# Tuning a helical minibinder against Protein UXT

The starting design is a 67-residue minibinder that lays its second helix along the helices of Protein UXT from Protostomia, with its first helix touching at one edge.

Target sequence: MTSGKITEYETYLNEVLREDLKHVLAQREVLCQEVLELEQLKTVIERLQEAELNKQTIKTRVDLGCNFYVHANVNDTKYIFVKTGLDIFVQFTSEEATKFIDKKVDFLKKKIEKTLKASSEINAHIQIVLQGLRELQNLSYTTETPRREVL

Starting binder: SREIREMAEILPELMARLKELRAALRRVPDPDSEEARRLRRAIEDVLEAMYAALVILMRLQREERNQ

In silico complex, binder last:
């Protein structure tokens, strides 16, 4: 029955395809935000490298974001402490911190590419199911029904 | 993969067939004729083939993503 197929396609569209897309887009947004924050952090680290090269003193603890902190109440800024998971701080040079960030960004960008491919595939499927729904609905509307007196 | 490409190539052919059948149905003057009924059944068969192909393609693409 055409009406049974319409319900089946609508269920697949709304409960499978649209839910899949929502999940993939949410994952992509989280990943994009993480990349943005890490790239901003890299800029701050470069400024700290300039301060060390120019022998400037930075006199405050600065929350750099992404769980990175610098103790700047000393005249030596060539080391950066990174808060990893589980409240562990790891000491990096600015070069080590930059390489760590670059590797993390590359990893995240590869995950973002996978989510872009996945969302494109899901969107293509949604468009085809929508076309199928339009055709099924057209079949229902193009069939003329003899006039009938019902209530 | 090759399986995904082969399945994805079937869909344009089915969509083209659907367009042909819909155009043919519009040219039939009597919607209750046997010709109109045959065309509507053919359209339904194409839609079911497209739906089956989509389900298979989605499964193959999900499996490729999970490598």
């Amino acid at each position: 029955m055409t009406s049974g197929k319409i319900t089946e396609y609508e269920t697949y569209l709304n409960e499978v395809l649209r839910e899949d897309l929502k999940h993939v887009l949410a994952q992509r947004e989280v990943l994009c935000q993480e990349v943005l924050e890490l790239e901003q952090l890299k800029t701050v680290i470069e400024r700290l490298q300039e301060a060390e090269l120019n022998k400037q003193t930075i006199k405050t603890r600065v929350d750099l974001g992404c769980n990175f902190y610098v103790h700047a109440n000393v005249n030596d800024t060539k080391y950066i402490f990174v808060k990893t998971g589980l409240d562990i701080f790891v000491q990096f040079t600015s070069e080590e911190a930059t390489k760590f960030i670059d590797k993390k960004v590359d990893f995240l960008k590869k995950k973002i590419e996978k989510t872009l491919k996945a969302s494109s595939e899901i969107n293509a499927h949604i468009q085809i199911v929508l076309q199928g729904l339009r055709e099924l609905q057209n079949l229902s509307y193009t069939t003329e029904t003899p006039r009938r007196e019902v209530l | 993969s090759r399986e995904i490409r082969e399945m994805a190539e079937i869909l344009p052919e089915l969509m083209a067939r659907l367009k042909e059948l819909r155009a043919a149905l519009r040219r039939v003057p009597d919607p209750d004729s046997e010709e109109a009924r045959r065309l509507r059944r053919a359209i339904e068969d194409v839609l079911e083939a497209m739906y089956a192909a989509l389900v298979i393609l989605m499964r193959l693409q999900r499996e490729e993503r999970n490598q």

In the middle, binder L47, Y51 and L54 rest on a surface that includes target Y9, Y12, I128 and L136. At one end, binder R40, I43 and E44 gather around target L139. At the other, binder R62 and R65 form salt bridges with target D20 and E121.

All structures here, and all verdicts on binding, come from computation rather than experiment. Each candidate adds mutations to the reference, the best binder so far.

## Along the second helix

Binder E44 hydrogen-bonds to target T2 and lies against L139, while binder V55 touches target Y12. Is E44L/V55R a gain, a loss or neutral for binding?

Prediction: A large gain, and this candidate becomes the reference. L44 rests against target T2 and L139, and R55 stays on target Y12. Leucine plausibly suits a hydrophobic neighbour better than glutamate does, though either mutation could be responsible.

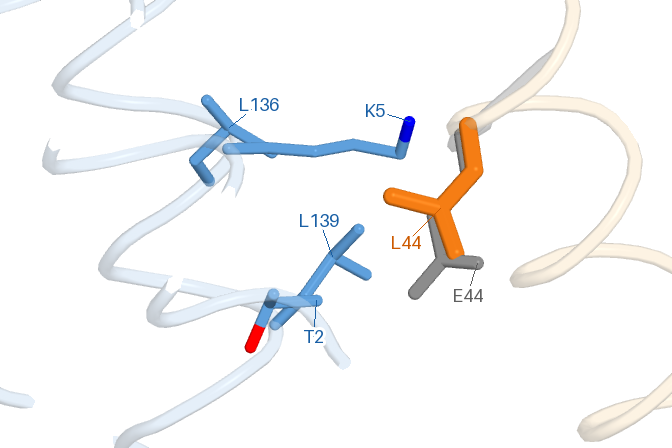
E44L, with the old side chain gray, the new one orange, and target T2, K5, L136 and L139 blue. Each close-up shows one of several predicted models, with close polar atoms joined by dashes; only those that persist from model to model count as bonds in the text.

Binder M58 touches target L17, D20 and H125, and binder R62 pairs with that aspartate. How does affinity change with M58E/R62I?

Prediction: Affinity rises, and both mutations are carried forward. E58 keeps target L17 and hydrogen-bonds to H125, while I62 lies against target D20. The new bond and packing may outweigh the cost of placing E58 near another acid.

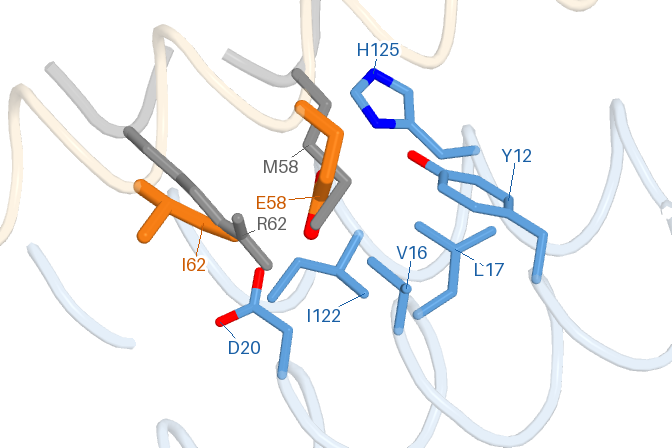
M58E/R62I beside target L17, D20 and H125.

Binder L44 now touches target T2 and L139, and binder I62 touches target D20. Does restoring the originals with L44E/I62R tend to improve or spoil binding?

Prediction: It tends to spoil it badly. R62 regains its salt bridge, while E44 touches only target L139. Evidently the restored charge pair cannot make up for removing these hydrophobic side chains.

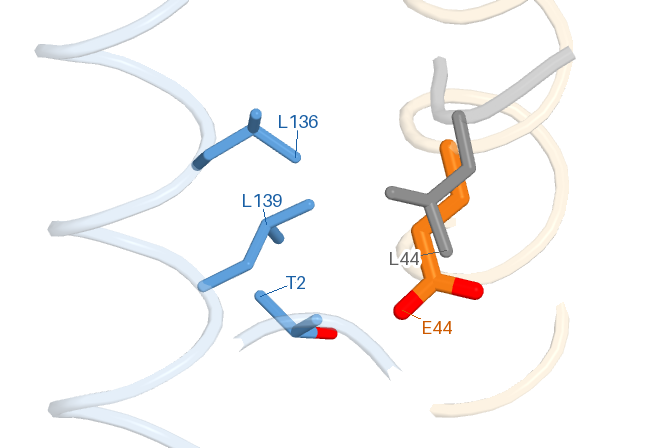
L44E beside target T2, L136 and L139.

In the reference, binder R65 pairs with target D20 and touches A118, far from where binder L44 meets target T2 and L139. Is L44E/R65F an upgrade?

Prediction: No, a severe downgrade, with no reliable bound arrangement to inspect. L44E has again appeared in a poor candidate, which casts suspicion on it without isolating it.

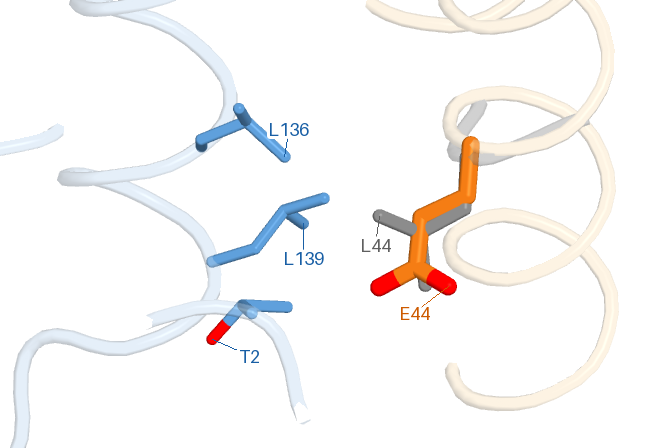
L44E laid onto the reference pose, near target T2, L136 and L139.

## Around target E135

Binder L18, on the first helix, leans on target E135, and binder I62 on target D20. If L18F/I62R were the only difference from the reference, would binding remain the same?

Prediction: No, it would decrease sharply. F18 still meets target E135, but R62 only grazes target D20. Giving up isoleucine's packing without gaining a salt bridge may be costly, as may the extra bulk at position 18.

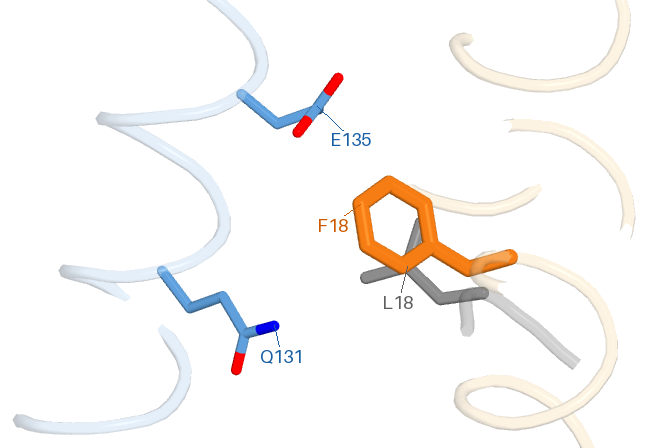
L18F beside target Q131 and E135.

Binder R22 forms a salt bridge with target E135, and binder L44 contacts target T2 and L139. What does R22K/L44I do to target engagement?

Prediction: Probably little, and the reference stays. K22 keeps the bridge and I44 keeps target L139. Elsewhere, binder E48 gains a hydrogen bond to target Y9, while binder L18 leaves target E135. Conserving charge and hydrophobic character seems sufficient here.

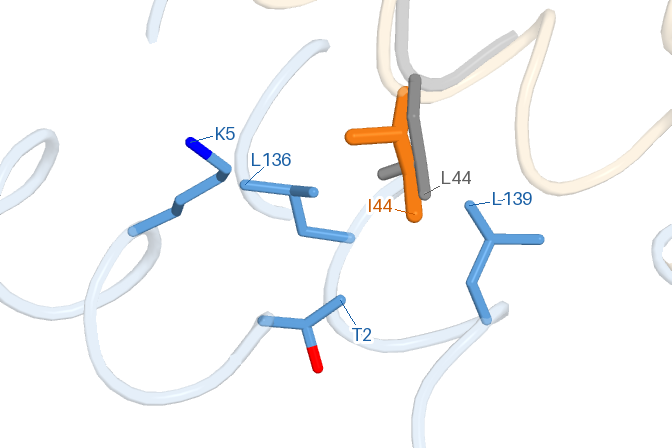
L44I beside target T2, K5, L136 and L139.

Binder L47 lies against target E135 and L136 and makes a backbone hydrogen bond to Y9, while binder E48 pairs with target K5. Would you label L47M/E48I a gain, a loss or neutral?

Prediction: A large loss, and the binder cannot be placed with confidence. Isoleucine cannot form a salt bridge, which is one likely cost, but the more flexible methionine could also contribute.

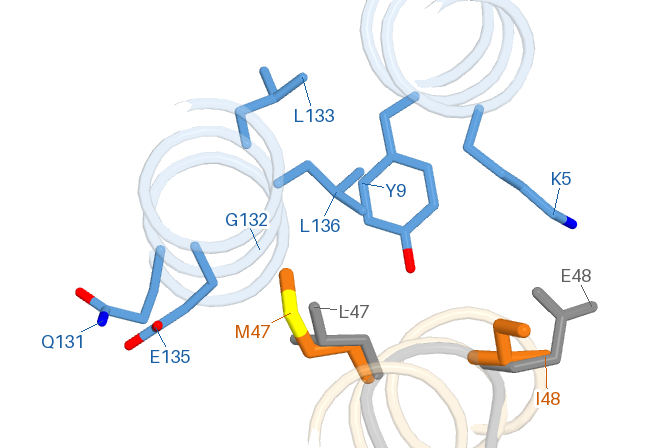
L47M/E48I laid onto the reference pose, near target K5, Y9, E135 and L136.

Binder L47 sits by target Y9, E135 and L136, and binder E58 by target L17, D20 and H125. Which way does affinity move with L47E/E58L?

Prediction: Affinity falls steeply, and no dependable pose emerges. In the reference arrangement, E47 would probably repel target E135, and L58 could not hydrogen-bond to target H125.

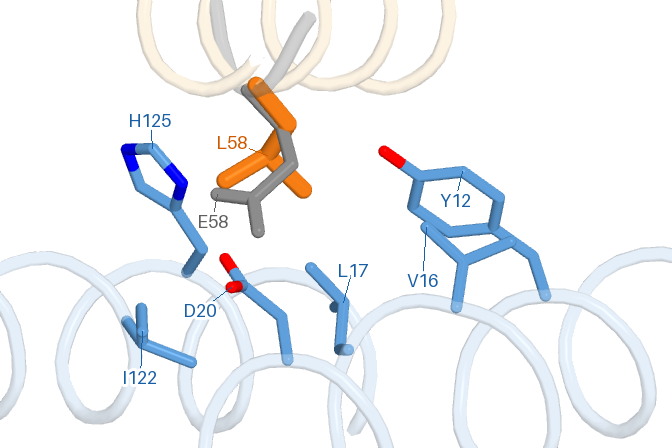
E58L laid onto the reference pose, near target L17, D20 and H125.

## Around target Y12, D20 and H125

Binder R22 pairs with target E135, and binder R55 lies on target Y12. Is R22K/R55A likely to improve binding or spoil it?

Prediction: It is likely to spoil it. The binder sits differently, with K22 just brushing target N14 and A55 finding no lasting partner. Since R22K is tolerated alongside L44I, losing the long side chain at position 55 is the likelier cause.

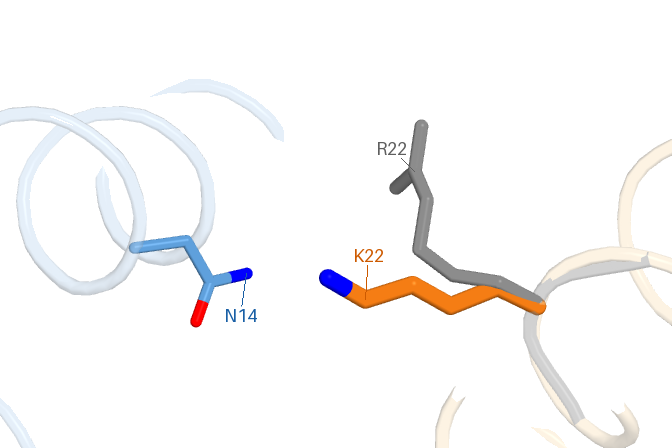
R22K near target N14, with the old binder laid onto the new pose.

Binder R55 touches target Y12, and binder R65 reaches target D20 and A118. Is R55E/R65A an upgrade?

Prediction: No, a major downgrade. The binder relocates, leaving E55 in faint contact with target N123 and A65 with target C32. Removing two positive charges and adding a negative one probably suits the original site poorly, given target acids such as E8 and D20.

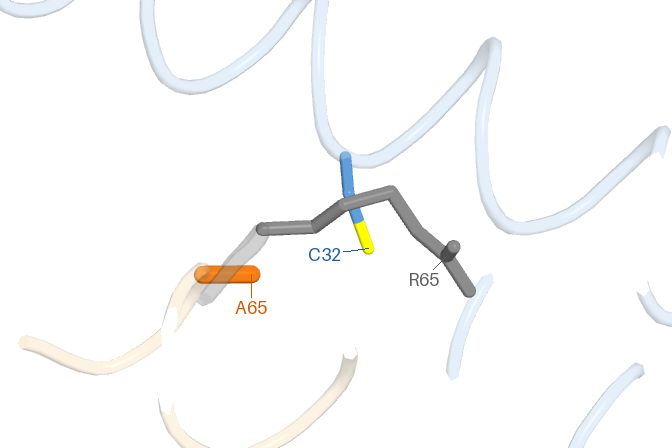
R65A near target C32, with the old binder laid onto the new pose.

Binder E58 touches target L17 and hydrogen-bonds to H125, and both it and binder I62 lie near target D20. With E58R/I62L as the only difference, would binding stay the same?

Prediction: Yes, roughly, so the reference is kept. R58 forms a salt bridge with target D20 and touches Y12, L17 and H125. However, L62 hardly reaches target D20, and binder R55 loses target Y12, so gains and losses may cancel.

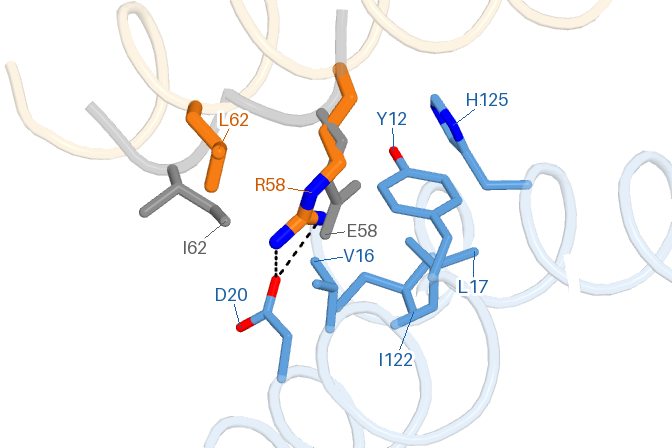
E58R/I62L beside target Y12, L17, D20 and H125.

Binder L57 and E58 both meet target H125, one by packing and the other by a hydrogen bond. What follows for engagement from L57I/E58G?

Prediction: Probably weaker engagement. I57 keeps the histidine contact, but G58 scarcely reaches it. Glycine offers no side chain and tends to destabilize helices, and either effect could matter.

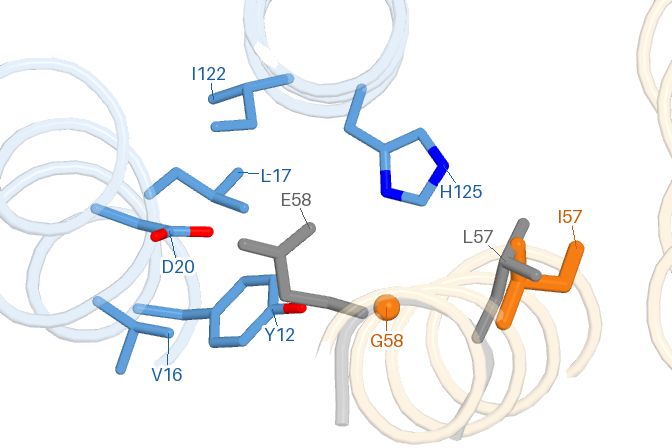
L57I/E58G beside target L17, D20 and H125.

## The hydrophobic middle and its flanks

Binder L11 lightly brushes target I128, and binder R40 rests on target L139. Does L11R/R40L count as a gain, a loss or neutral?

Prediction: A heavy loss, with no trustworthy pose. The modest contacts at stake do not explain it, although a charge at position 11 might disturb packing between the binder's own helices.

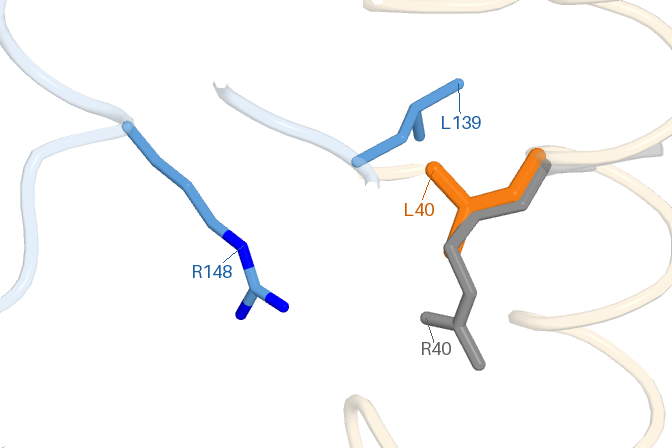
R40L laid onto the reference pose, near target L139 and R148.

Binder L54 nestles among target Y12, H125 and I128, and binder Q61 touches target E121. What happens to affinity with L54E/Q61D?

Prediction: Affinity drops greatly, and the binder's placement becomes uncertain. E54 would bury a charge in a largely hydrophobic patch, and D61 would face another acid, so both are plausible causes.

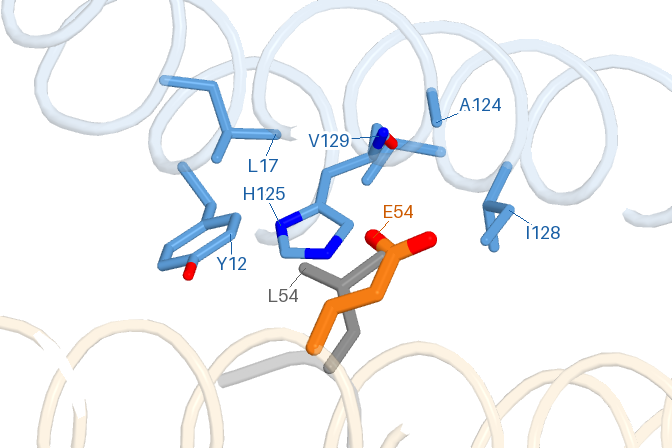
L54E laid onto the reference pose, near target Y12, H125, I128 and V129.

Binder L47 contacts target Y9, E135 and L136, and binder R55 contacts target Y12. Would L47R/R55M tend to help or harm binding?

Prediction: It tends to harm it greatly. The binder moves to another surface, where R47 pairs with target E96 and M55 meets target F100, K103, K104 and F107. These new contacts probably reflect a poor fit at the original site.

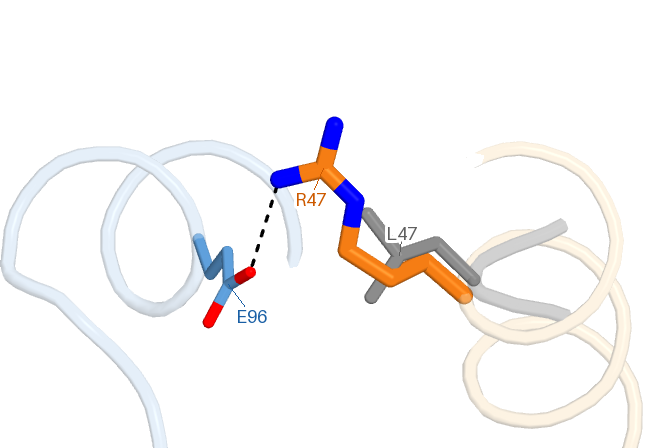
L47R near target E96, with the old binder laid onto the new pose.

Binder I43 touches target L139, and binder Y51 lies against target E8, Y9 and Y12. Is I43M/Y51F an upgrade?

Prediction: No, more of a sidegrade, and it is not kept. Both new residues retain the old partners, suggesting that in this pose the ring at position 51 matters more than its hydroxyl.

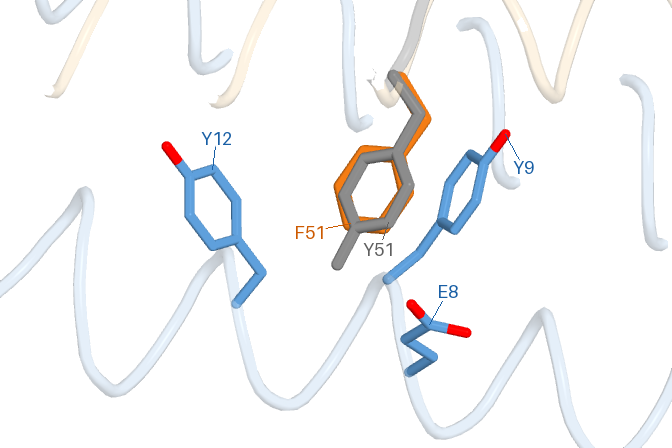
Y51F beside target E8, Y9 and Y12.

## From the helix tip back to the middle

Binder L57 rests on target H125, while binder R65 pairs with target D20 and touches A118. If only L57V/R65K changed, would binding hold steady?

Prediction: No, it would decrease markedly. No convincing pose remains, so contacts cannot explain why. Valine is shorter and less at home in a helix than leucine, and lysine offers fewer hydrogen bonds than arginine, so small costs may add up.

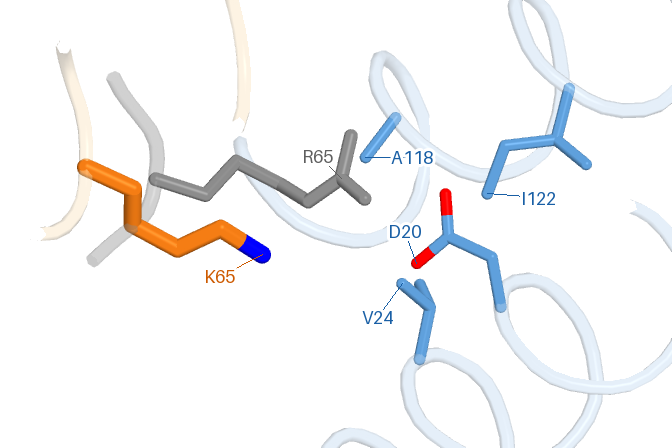
R65K laid onto the reference pose, near target D20, V24 and A118.

Binder L47 meets target Y9, E135 and L136, and binder R65 meets target D20 and A118. What is the consequence of L47F/R65F for engagement?

Prediction: Probably stronger engagement, and this becomes the reference. The pose shifts, placing F47 against target Q131, G132 and E135, and F65 against target H23, V24, Q27, T115 and A118. Binder I43 and L44 gain packing around target E135, while binder L18 and R40 lose their contacts. Broad rings may cover these surfaces well enough to repay the lost salt bridge, though neither mutation can take sole credit.

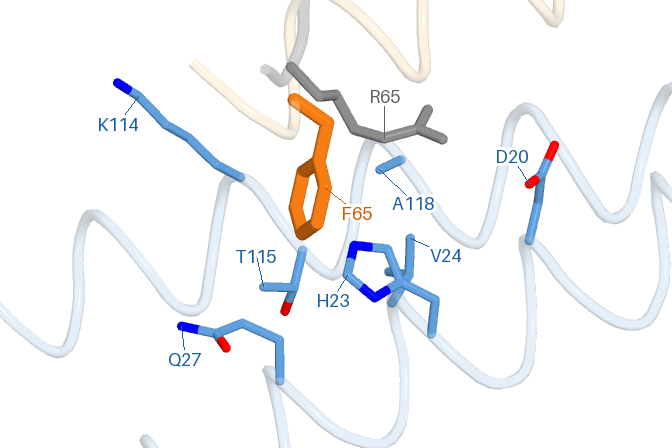
R65F beside target H23, V24, Q27, T115 and A118.

In the shifted pose, binder Y51 hydrogen-bonds to target E8 and still touches Y9 and Y12, and binder I62 remains on target D20. Is Y51F/I62L a gain, a loss or neutral?

Prediction: A loss. L62 keeps target D20, but F51 gives up the hydrogen bond and now meets target Y9, V129 and G132. Binder I43 and L44 lose their added packing, while binder R22 and R40 gain some. The hydroxyl, dispensable earlier, may help hold this particular pose.

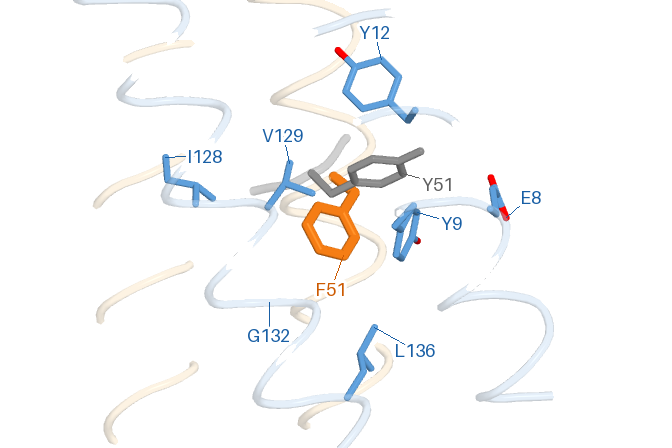
Y51F beside target E8, Y9, Y12, V129 and G132.

## The whole interface

The best design overall carries E44L/L47F/V55R/M58E/R62I/R65F. It has a confidently modelled interface and is predicted to bind far better than the start.

Final binder: SREIREMAEILPELMARLKELRAALRRVPDPDSEEARRLRRAILDVFEAMYAALRILERLQIEEFNQ

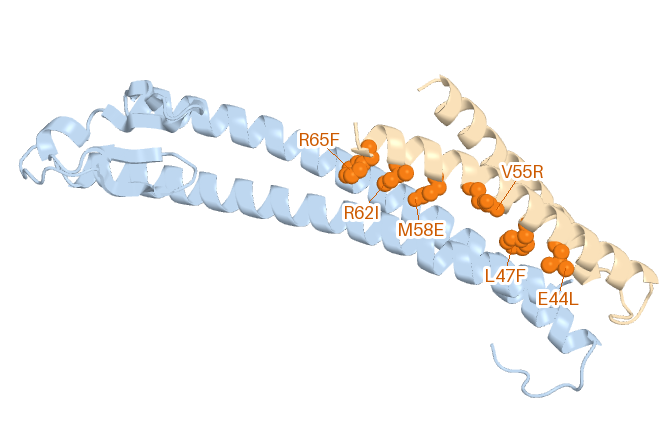
The final complex, with the target pale blue, the binder pale orange, and side chains that differ from the start as orange spheres.

The predictions favor a hydrophobic stripe along the binder's second helix: L44 by target L136 and L139, F47 over target G132, Y51 by target Y9 and Y12, and L54 and L57 around target H125. The stripe continues through I62 to F65, which lies by target V24 and A118.

Beside it, they favor long, charged side chains: a positive one at 22 for target E135, E48 for target K5, R55 for target E8 and Y12, and glutamate or perhaps arginine at 58 for target H125.

They disfavor candidates with charges at binder positions 11, 47 or 54, glutamate at 44 or 55, arginine at 62, or very small residues at 55 or 58. Because the mutations come in pairs, each single-position preference remains an inference.